The target is a DUF968 domain-containing protein from Pseudomonadota, possibly a single domain of it.

Target sequence: MTRAEKDYLGRVAAIGCVLCKRLGYGETPAEIHHVREGQGMAQRAENWLAVPLCPEHHRGKTGIHGNRMALKQVKADEVDLLAWTIEELNS

The binder is a 123-residue nanobody that starts as: EVQVVESGGGLVQPGGSLRLSCAASGFTLTGAYDHMAWYRQAPGNQHERVAIILSNGRTSYPDSVKGRFTISRDNAKNTGYLQMNSLKSEDTAVYYCARIGFDDDTGQVLLYWGQGTQVTVSS

Predicted structure:
């Protein structure tokens, strides 16, 4: 992982969970989820497709790897999470 | 120098259609990092994203335009498009094309905006 990729992932993680923010839960600690579906396997491209999600929204029951109910509540999919992440980084 | 220019806006009746174009120079849509989005802003409102297309071709739309708007790109022409059908008065806004890239040295997201094109839907 290059220095630029590490720095980017650090900035992404520092945002906190973007889904919690949209649901009105405030700032929560986040882990990294990579937007990978339909993509080639280049490591740099995957790291630039990173979104920050709390453990529940990432791996939990309502999260992106679960039943996705939290995403449905804000009428969003994985691409929207990435768009929100980019918007937060440029705000 | 990266330049982004929107065109194709205008005045249209409710139910009508418009196709917006997003031409870029100094920036290539074919890179692994090239995403494109369309935003709109009505007076007194915040920017609203109405479409995004990732470099891998995946798209997303908010419910307010889903089924009516379609984002696309033509990499040979370095141009993106927004096809807008079944237009409503609520779609009246200045529409901006955003091109999204990454600085390999710093890890910063690079966001390039055009000047906007006005879309007015009025009976």
């Amino acid at each position: 992982m290059t220095r630029a990729e590490k720095d980017y992932l650090g900035r992404v993680a520092a945002i906190g969970c973007v889904l919690c923010k949209r649901l009105g839960y405030g700032e929560t600690p986040a882990e990294i989820h990579h937007v990978r579906e339909g993509q080639g396997m280049a490591q740099r491209a995957e790291n630039w497709l990173a979104v920050p999600l709390c453990p529940e929204h990432h791996r939990g029951k309502t999260g992106i790897h679960g039943n996705r109910m939290a995403l449905k509540q804000v009428k969003a999919d994985e691409v929207d999470l990435l768009a929100w992440t980019i918007e937060e980084l440029n705000s | 120098e990266v330049q982004v220019v929107e065109s194709g806006g205008g005045l249209v009746q409710p139910g009508g259609s418009l196709r917006l174009s997003c031409a870029a120079s100094g920036f290539t849509l074919t890179g692994a990092y090239d995403h494109m989005a369309w935003y709109r802003q009505a007076p007194g409102n915040q920017h609203e994203r109405v479409a995004i297309i990732l470099s891998n071709g995946r798209t997303s739309y908010p419910d307010s335009v889903k089924g009516r708007f379609t984002i696309s790109r033509d990499n040979a022409k370095n141009t993106g498009y927004l096809q807008m059908n079944s237009l409503k008065s609520e779609d009246t806004a200045v529409y901006y094309c955003a091109r999204i890239g990454f600085d390999d040295d710093t890890g910063q997201v690079l966001l390039y905006w055009g000047q906007g094109t006005q879309v007015t839907v009025s009976s």

The site combines helical surfaces, around target Tyr8 and from Glu78 to Asn90, with loops carrying target Glu37 and Trp48. Numbering runs sequentially along each chain, not by an antibody scheme, and all substitutions are in the binder. Every structure and binding verdict here comes from computation, with no experimental measurement behind it.

## Mutant 1: Thr106→Tyr

Thr106 in CDR3 makes a backbone hydrogen bond to target Arg11. Is Thr106→Tyr worth synthesizing for tighter binding?

No, it is predicted to bind far worse than the start. The mutant cannot be placed reliably on the target; perhaps the bulky ring disturbs this part of the loop.

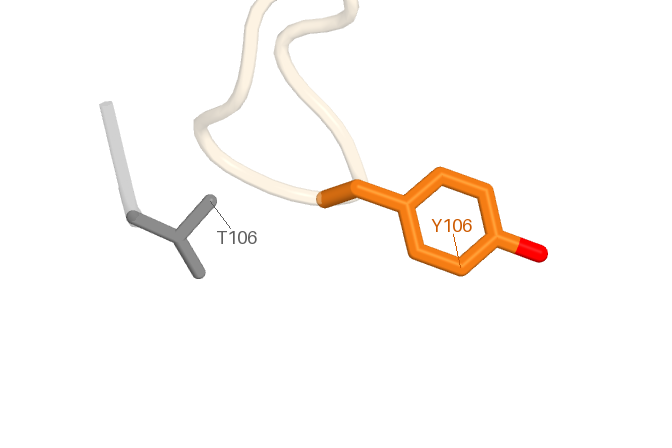
Thr106→Tyr overlaid on the earlier pose, with the old side chain gray, the new one orange and no target residue (otherwise blue) close enough to draw. Each close-up shows one of several predicted models, with close polar atoms joined by dashes; some don't hold up in repeat predictions, and the text doesn't count them.

## Mutant 2: Gln108→Leu

Gln108 in CDR3 only grazes target Arg11. What is the expected effect of Gln108→Leu?

It is expected to enhance binding, and this mutant becomes the current lead. Leucine also just grazes Arg11, while binder Val109 loses contact with target Tyr8, so the contacts do not explain the gain.

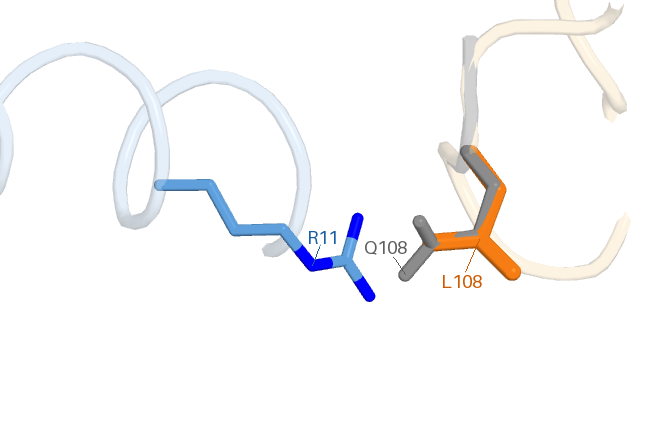
Gln108→Leu with target Arg11.

## Mutant 3: Leu108→Pro

Leu108 has only marginal contact with target Arg11. What is the verdict on Leu108→Pro?

Unfavorable: predicted binding weakens. Proline rests against target Tyr8 and Ile86, but binder Phe102, Gly107 and Leu111 lose their contacts with target Tyr8, Arg11 and Asn90, respectively. Its constrained backbone probably reshapes CDR3 at its neighbors' expense.

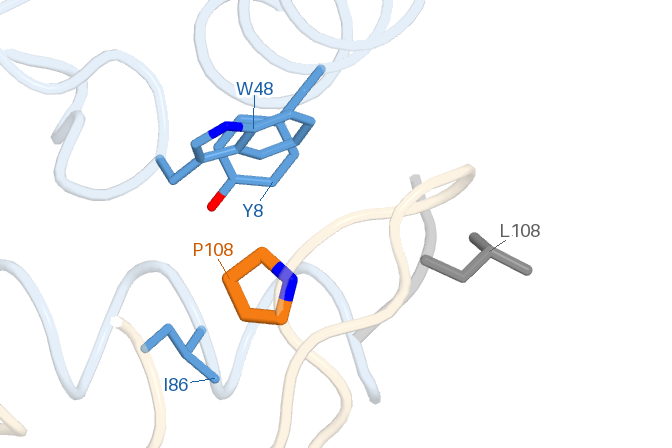
Leu108→Pro with target Tyr8, Trp48 and Ile86, the old binder overlaid on the new pose.

## Mutant 4: Val109→Pro

Val109 in CDR3 lies against target Leu89. Is Val109→Pro worth making?

No, modelled binding is worse. Proline keeps Leu89, reaches target Tyr8 and adds a backbone hydrogen bond to target Asn90. These gains leave the decline unexplained, though backbone strain is possible.

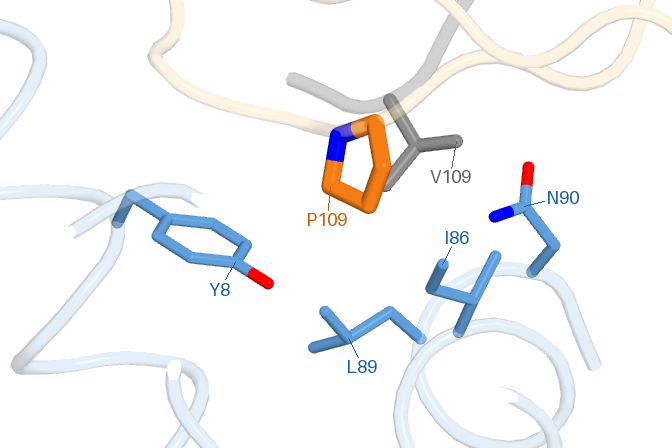
Val109→Pro with target Tyr8, Ile86, Leu89 and Asn90.

## Mutant 5: Ile52→Phe

Ile52 in CDR2 sits against target Ala83. How should Ile52→Phe affect binding?

It is expected to diminish it. The ring touches target Val79, Ala83 and Ile86, and binder Arg58 gains a salt bridge to target Glu37. Despite the extra contacts, a rigid ring may fit this helix less comfortably than isoleucine.

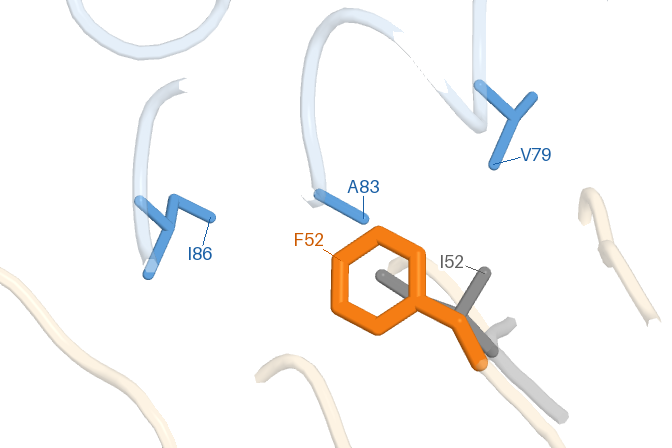
Ile52→Phe with target Val79, Ala83 and Ile86.

## Mutant 6: Asn56→Glu

Asn56 in CDR2 brushes target Arg36, Glu37 and Gly38. What is the verdict on Asn56→Glu?

Strongly unfavorable: predicted binding is much weaker. No dependable pose emerges, plausibly because the new negative charge repels target Glu37.

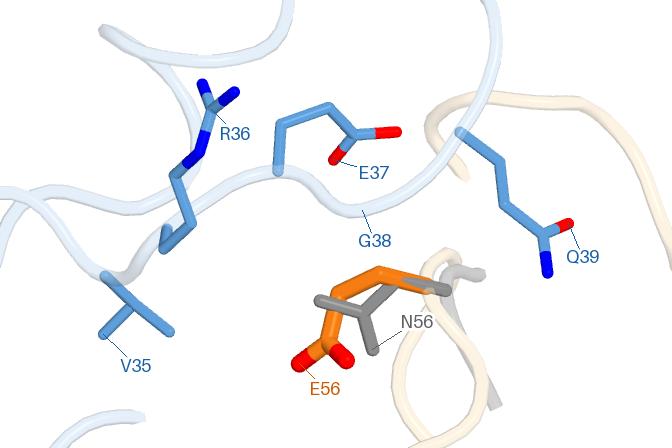
Asn56→Glu overlaid on the earlier pose, with target Val35 through Gln39.

## Mutant 7: Ala32→Tyr

Ala32 in CDR1 has no consistent target contact. Does Ala32→Tyr merit synthesis?

Probably not; computed binding looks about the same, so alanine stays. Tyrosine reaches target Trp48, but this aromatic contact apparently brings no net benefit.

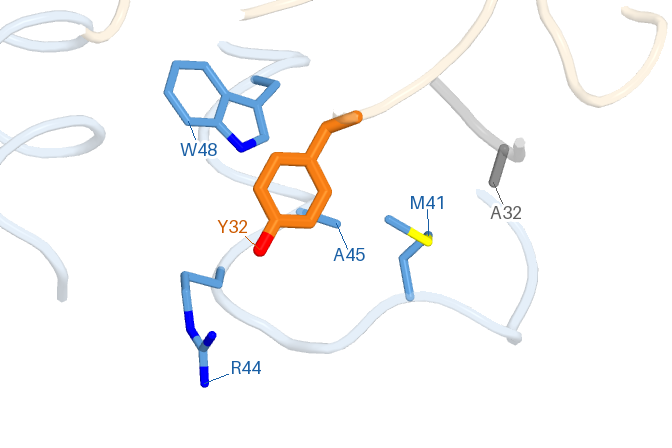
Ala32→Tyr with target Met41, Arg44, Ala45 and Trp48, the old binder overlaid on the new pose.

## Mutant 8: Asn56→Gln

Asn56 still only skims target Arg36, Glu37 and Gly38. What effect is expected from Asn56→Gln?

Predicted binding improves, making this mutant the current lead. Glutamine lies against target Glu37 and makes a backbone hydrogen bond to it. Binder Ser55 adds another, and binder Leu54 now touches Glu37 too. The longer amide seems to settle CDR2 against this loop without the charge of the similarly sized glutamate.

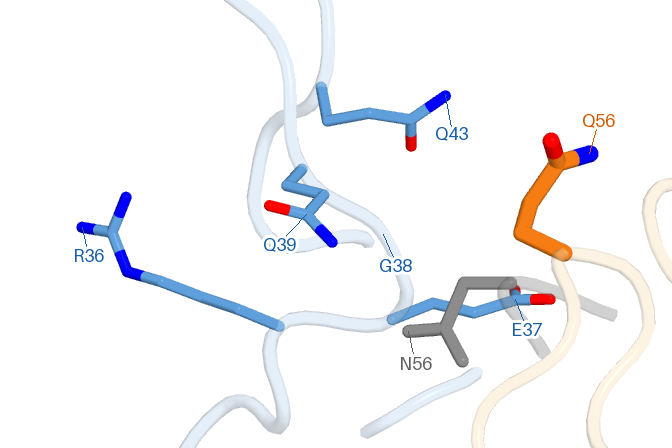
Asn56→Gln with target Arg36 through Gln39 and Gln43.

## Mutant 9: Arg58→Thr

Arg58 in CDR2 forms a salt bridge with target Glu78, hydrogen-bonds to the backbone of target Arg36 and leans on target Val79. How does Arg58→Thr fare?

Very poorly: modelled binding is far weaker. Threonine holds no steady contact, and the nanobody docks differently. It likely lacks both the reach and the charge to link the target's loop and helix.

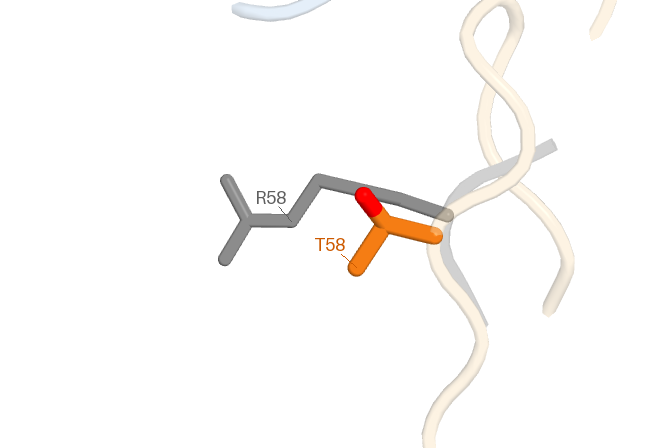
Arg58→Thr, the old binder overlaid on the new pose, with no target residue close enough to draw.

## Mutant 10: Leu111→Tyr

Leu111 in CDR3 touches target Asn90. Is Leu111→Tyr worth making for a tighter grip?

Probably not; predicted binding is essentially unchanged, and leucine stays. Tyrosine keeps Asn90 and adds target Ile86, suggesting room for a ring but little reward.

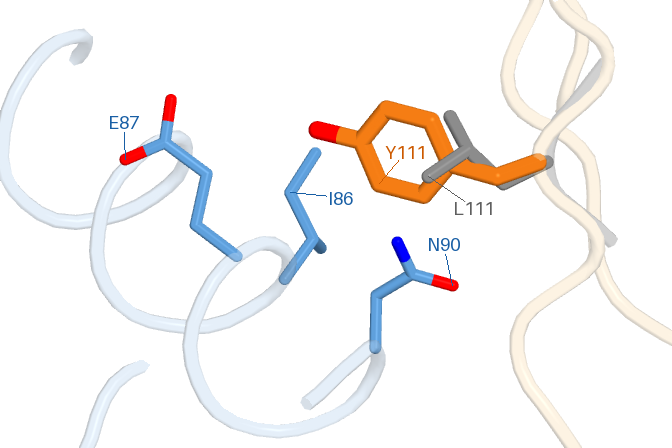
Leu111→Tyr with target Ile86, Glu87 and Asn90.

## Mutant 11: Ser60→Gly

Ser60 in CDR2 hydrogen-bonds to target Asp77 and Asp80 and rests on target Val79. What should Ser60→Gly do?

It is expected to weaken binding. Glycine loses both bonds and scarcely reaches Val79. Binder Tyr33 gains a hydrogen bond to target Glu46, and binder Asp63 packs against target Lys75, but these apparently cannot replace the hydroxyl.

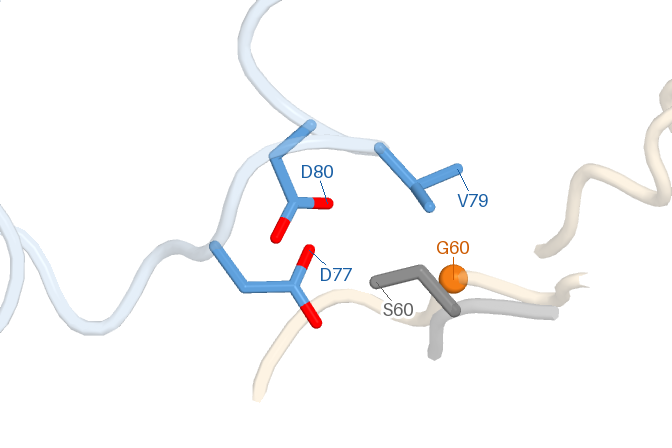
Ser60→Gly with target Asp77, Val79 and Asp80.

## Mutant 12: Ser60→Asp

The current lead keeps Ser60, bonded to target Asp77 and Asp80. What is the verdict on Ser60→Asp?

Strongly unfavorable: computed binding falls sharply. Aspartate finds no stable partner and the pose changes, probably because a hydrogen-bond donor has become a negative charge facing two others.

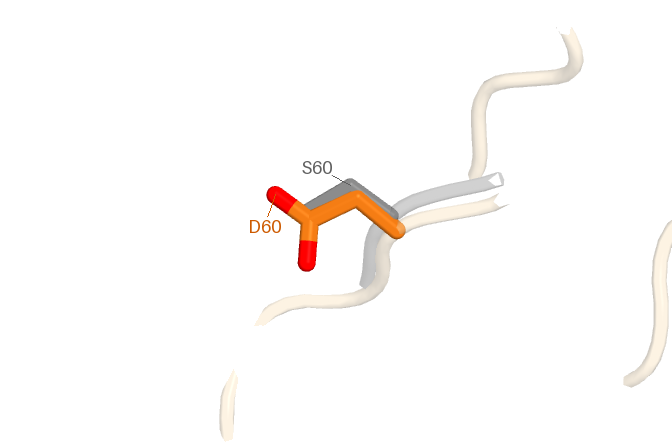
Ser60→Asp, the old binder overlaid on the new pose, with no target residue close enough to draw.

## Mutant 13: Asp103→Trp

Asp103 in CDR3 lightly touches target Ala4 and Trp48. Is Asp103→Trp worth synthesizing?

No, it is predicted to bind much worse. Tryptophan merely grazes Trp48. Binder Val109 regains target Tyr8, but hydrogen bonds from binder Ser60 to target Asp77 and binder Thr106 to target Arg11 disappear. The substitution may distort CDR3 and unsettle the wider interface.

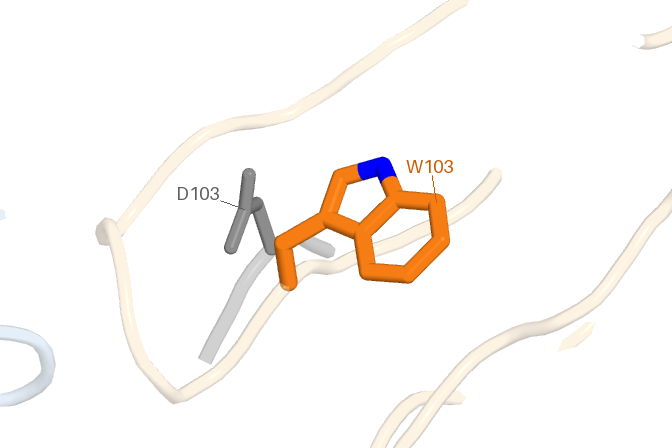
Asp103→Trp, with no target residue close enough to draw.

## Mutant 14: Gln56→Asp

Gln56 holds target Glu37 through packing and a backbone hydrogen bond. What is the expected effect of Gln56→Asp?

It is expected to diminish binding greatly, and no reliable pose emerges. Both acids fare far worse here than the amides they replace, which points to repulsion by Glu37.

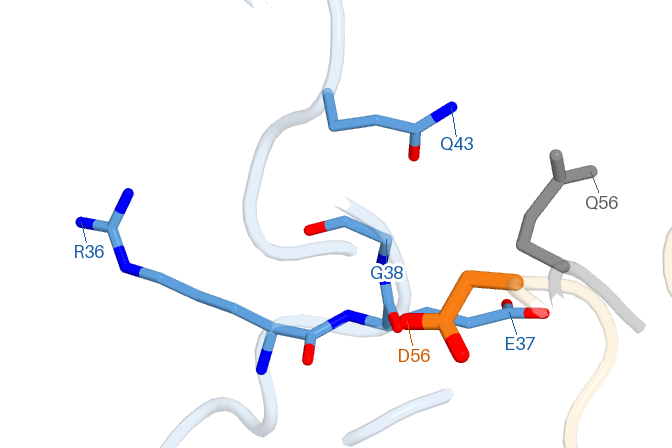
Gln56→Asp overlaid on the earlier pose, with target Arg36, Glu37, Gly38 and Gln43.

## Mutant 15: Gly107→Val

Gly107 in CDR3 makes a backbone hydrogen bond to target Arg11. How does Gly107→Val fare?

Very poorly: predicted binding is far weaker. Valine touches target Ala4, but neither it nor binder Thr106 bonds to Arg11. Binder Phe102 loses target Tyr8, and binder Val109 trades target Leu89 for Tyr8. The loop probably needs a shape that branched valine cannot easily adopt.

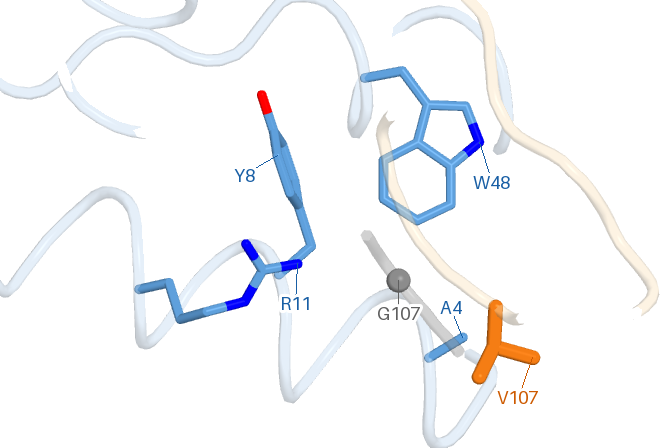
Gly107→Val with target Ala4, Tyr8, Arg11 and Trp48.

## Mutant 16: Tyr33→Pro

Tyr33 in CDR1 lies against target Glu37, Trp48 and Leu49. Is Tyr33→Pro worth making?

Yes, likely so: predicted binding strengthens, and this mutant becomes the current lead. Proline keeps only Trp48, so contacts alone do not explain the gain. It may stiffen CDR1 in a suitable shape.

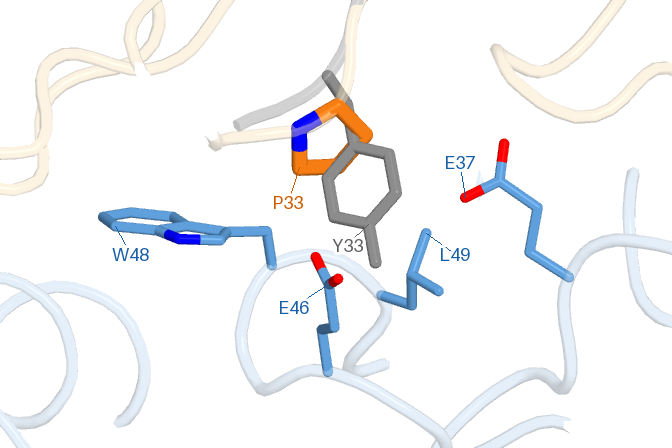
Tyr33→Pro with target Glu37, Glu46, Trp48 and Leu49.

## What this target wants

The best design carries Tyr33→Pro, Asn56→Gln and Gln108→Leu. Its interface is confidently modelled, and it is predicted to bind far better than the start.

Final sequence: EVQVVESGGGLVQPGGSLRLSCAASGFTLTGAPDHMAWYRQAPGNQHERVAIILSQGRTSYPDSVKGRFTISRDNAKNTGYLQMNSLKSEDTAVYYCARIGFDDDTGLVLLYWGQGTQVTVSS

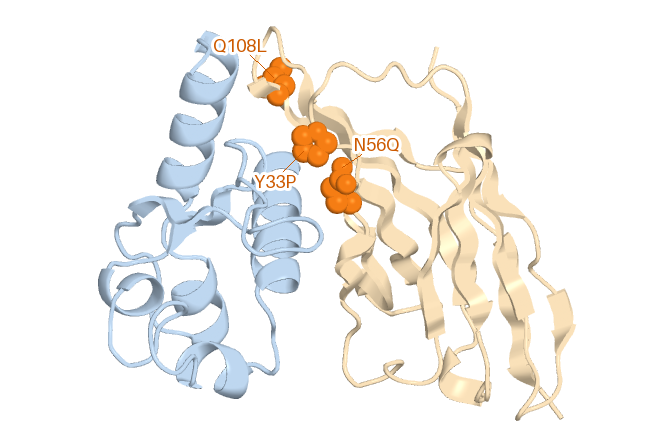
The final complex, with the target pale blue, the binder pale orange and side chains that differ from the start as orange spheres.

The predictions favor hydrogen-bond donors and positive charges facing the target's acids: binder Arg58 at Glu78, Ser60 at Asp77 and Asp80, and neutral Gln56 at Glu37. In the binder's framework, untested here, Arg49 pairs with target Asp80 and Glu87, and Tyr39 hydrogen-bonds to that same glutamate.

For nonpolar packing, they favor binder Ile52 on target Ala83, Val109 on target Leu89 and compact Pro33 on target Trp48, alongside the binder's untested Leu54, Ile100 and Phe102. CDR3 does best with leucine at 108, and with Thr106 and Gly107 making backbone bonds to target Arg11.

They disfavor acids at binder positions 56 and 60, losing the arginine at 58 or the hydroxyl at 60, added bulk at 52, 103, 106 and 107, and proline at 108 or 109. Extra contacts alone are a poor guide to predicted binding.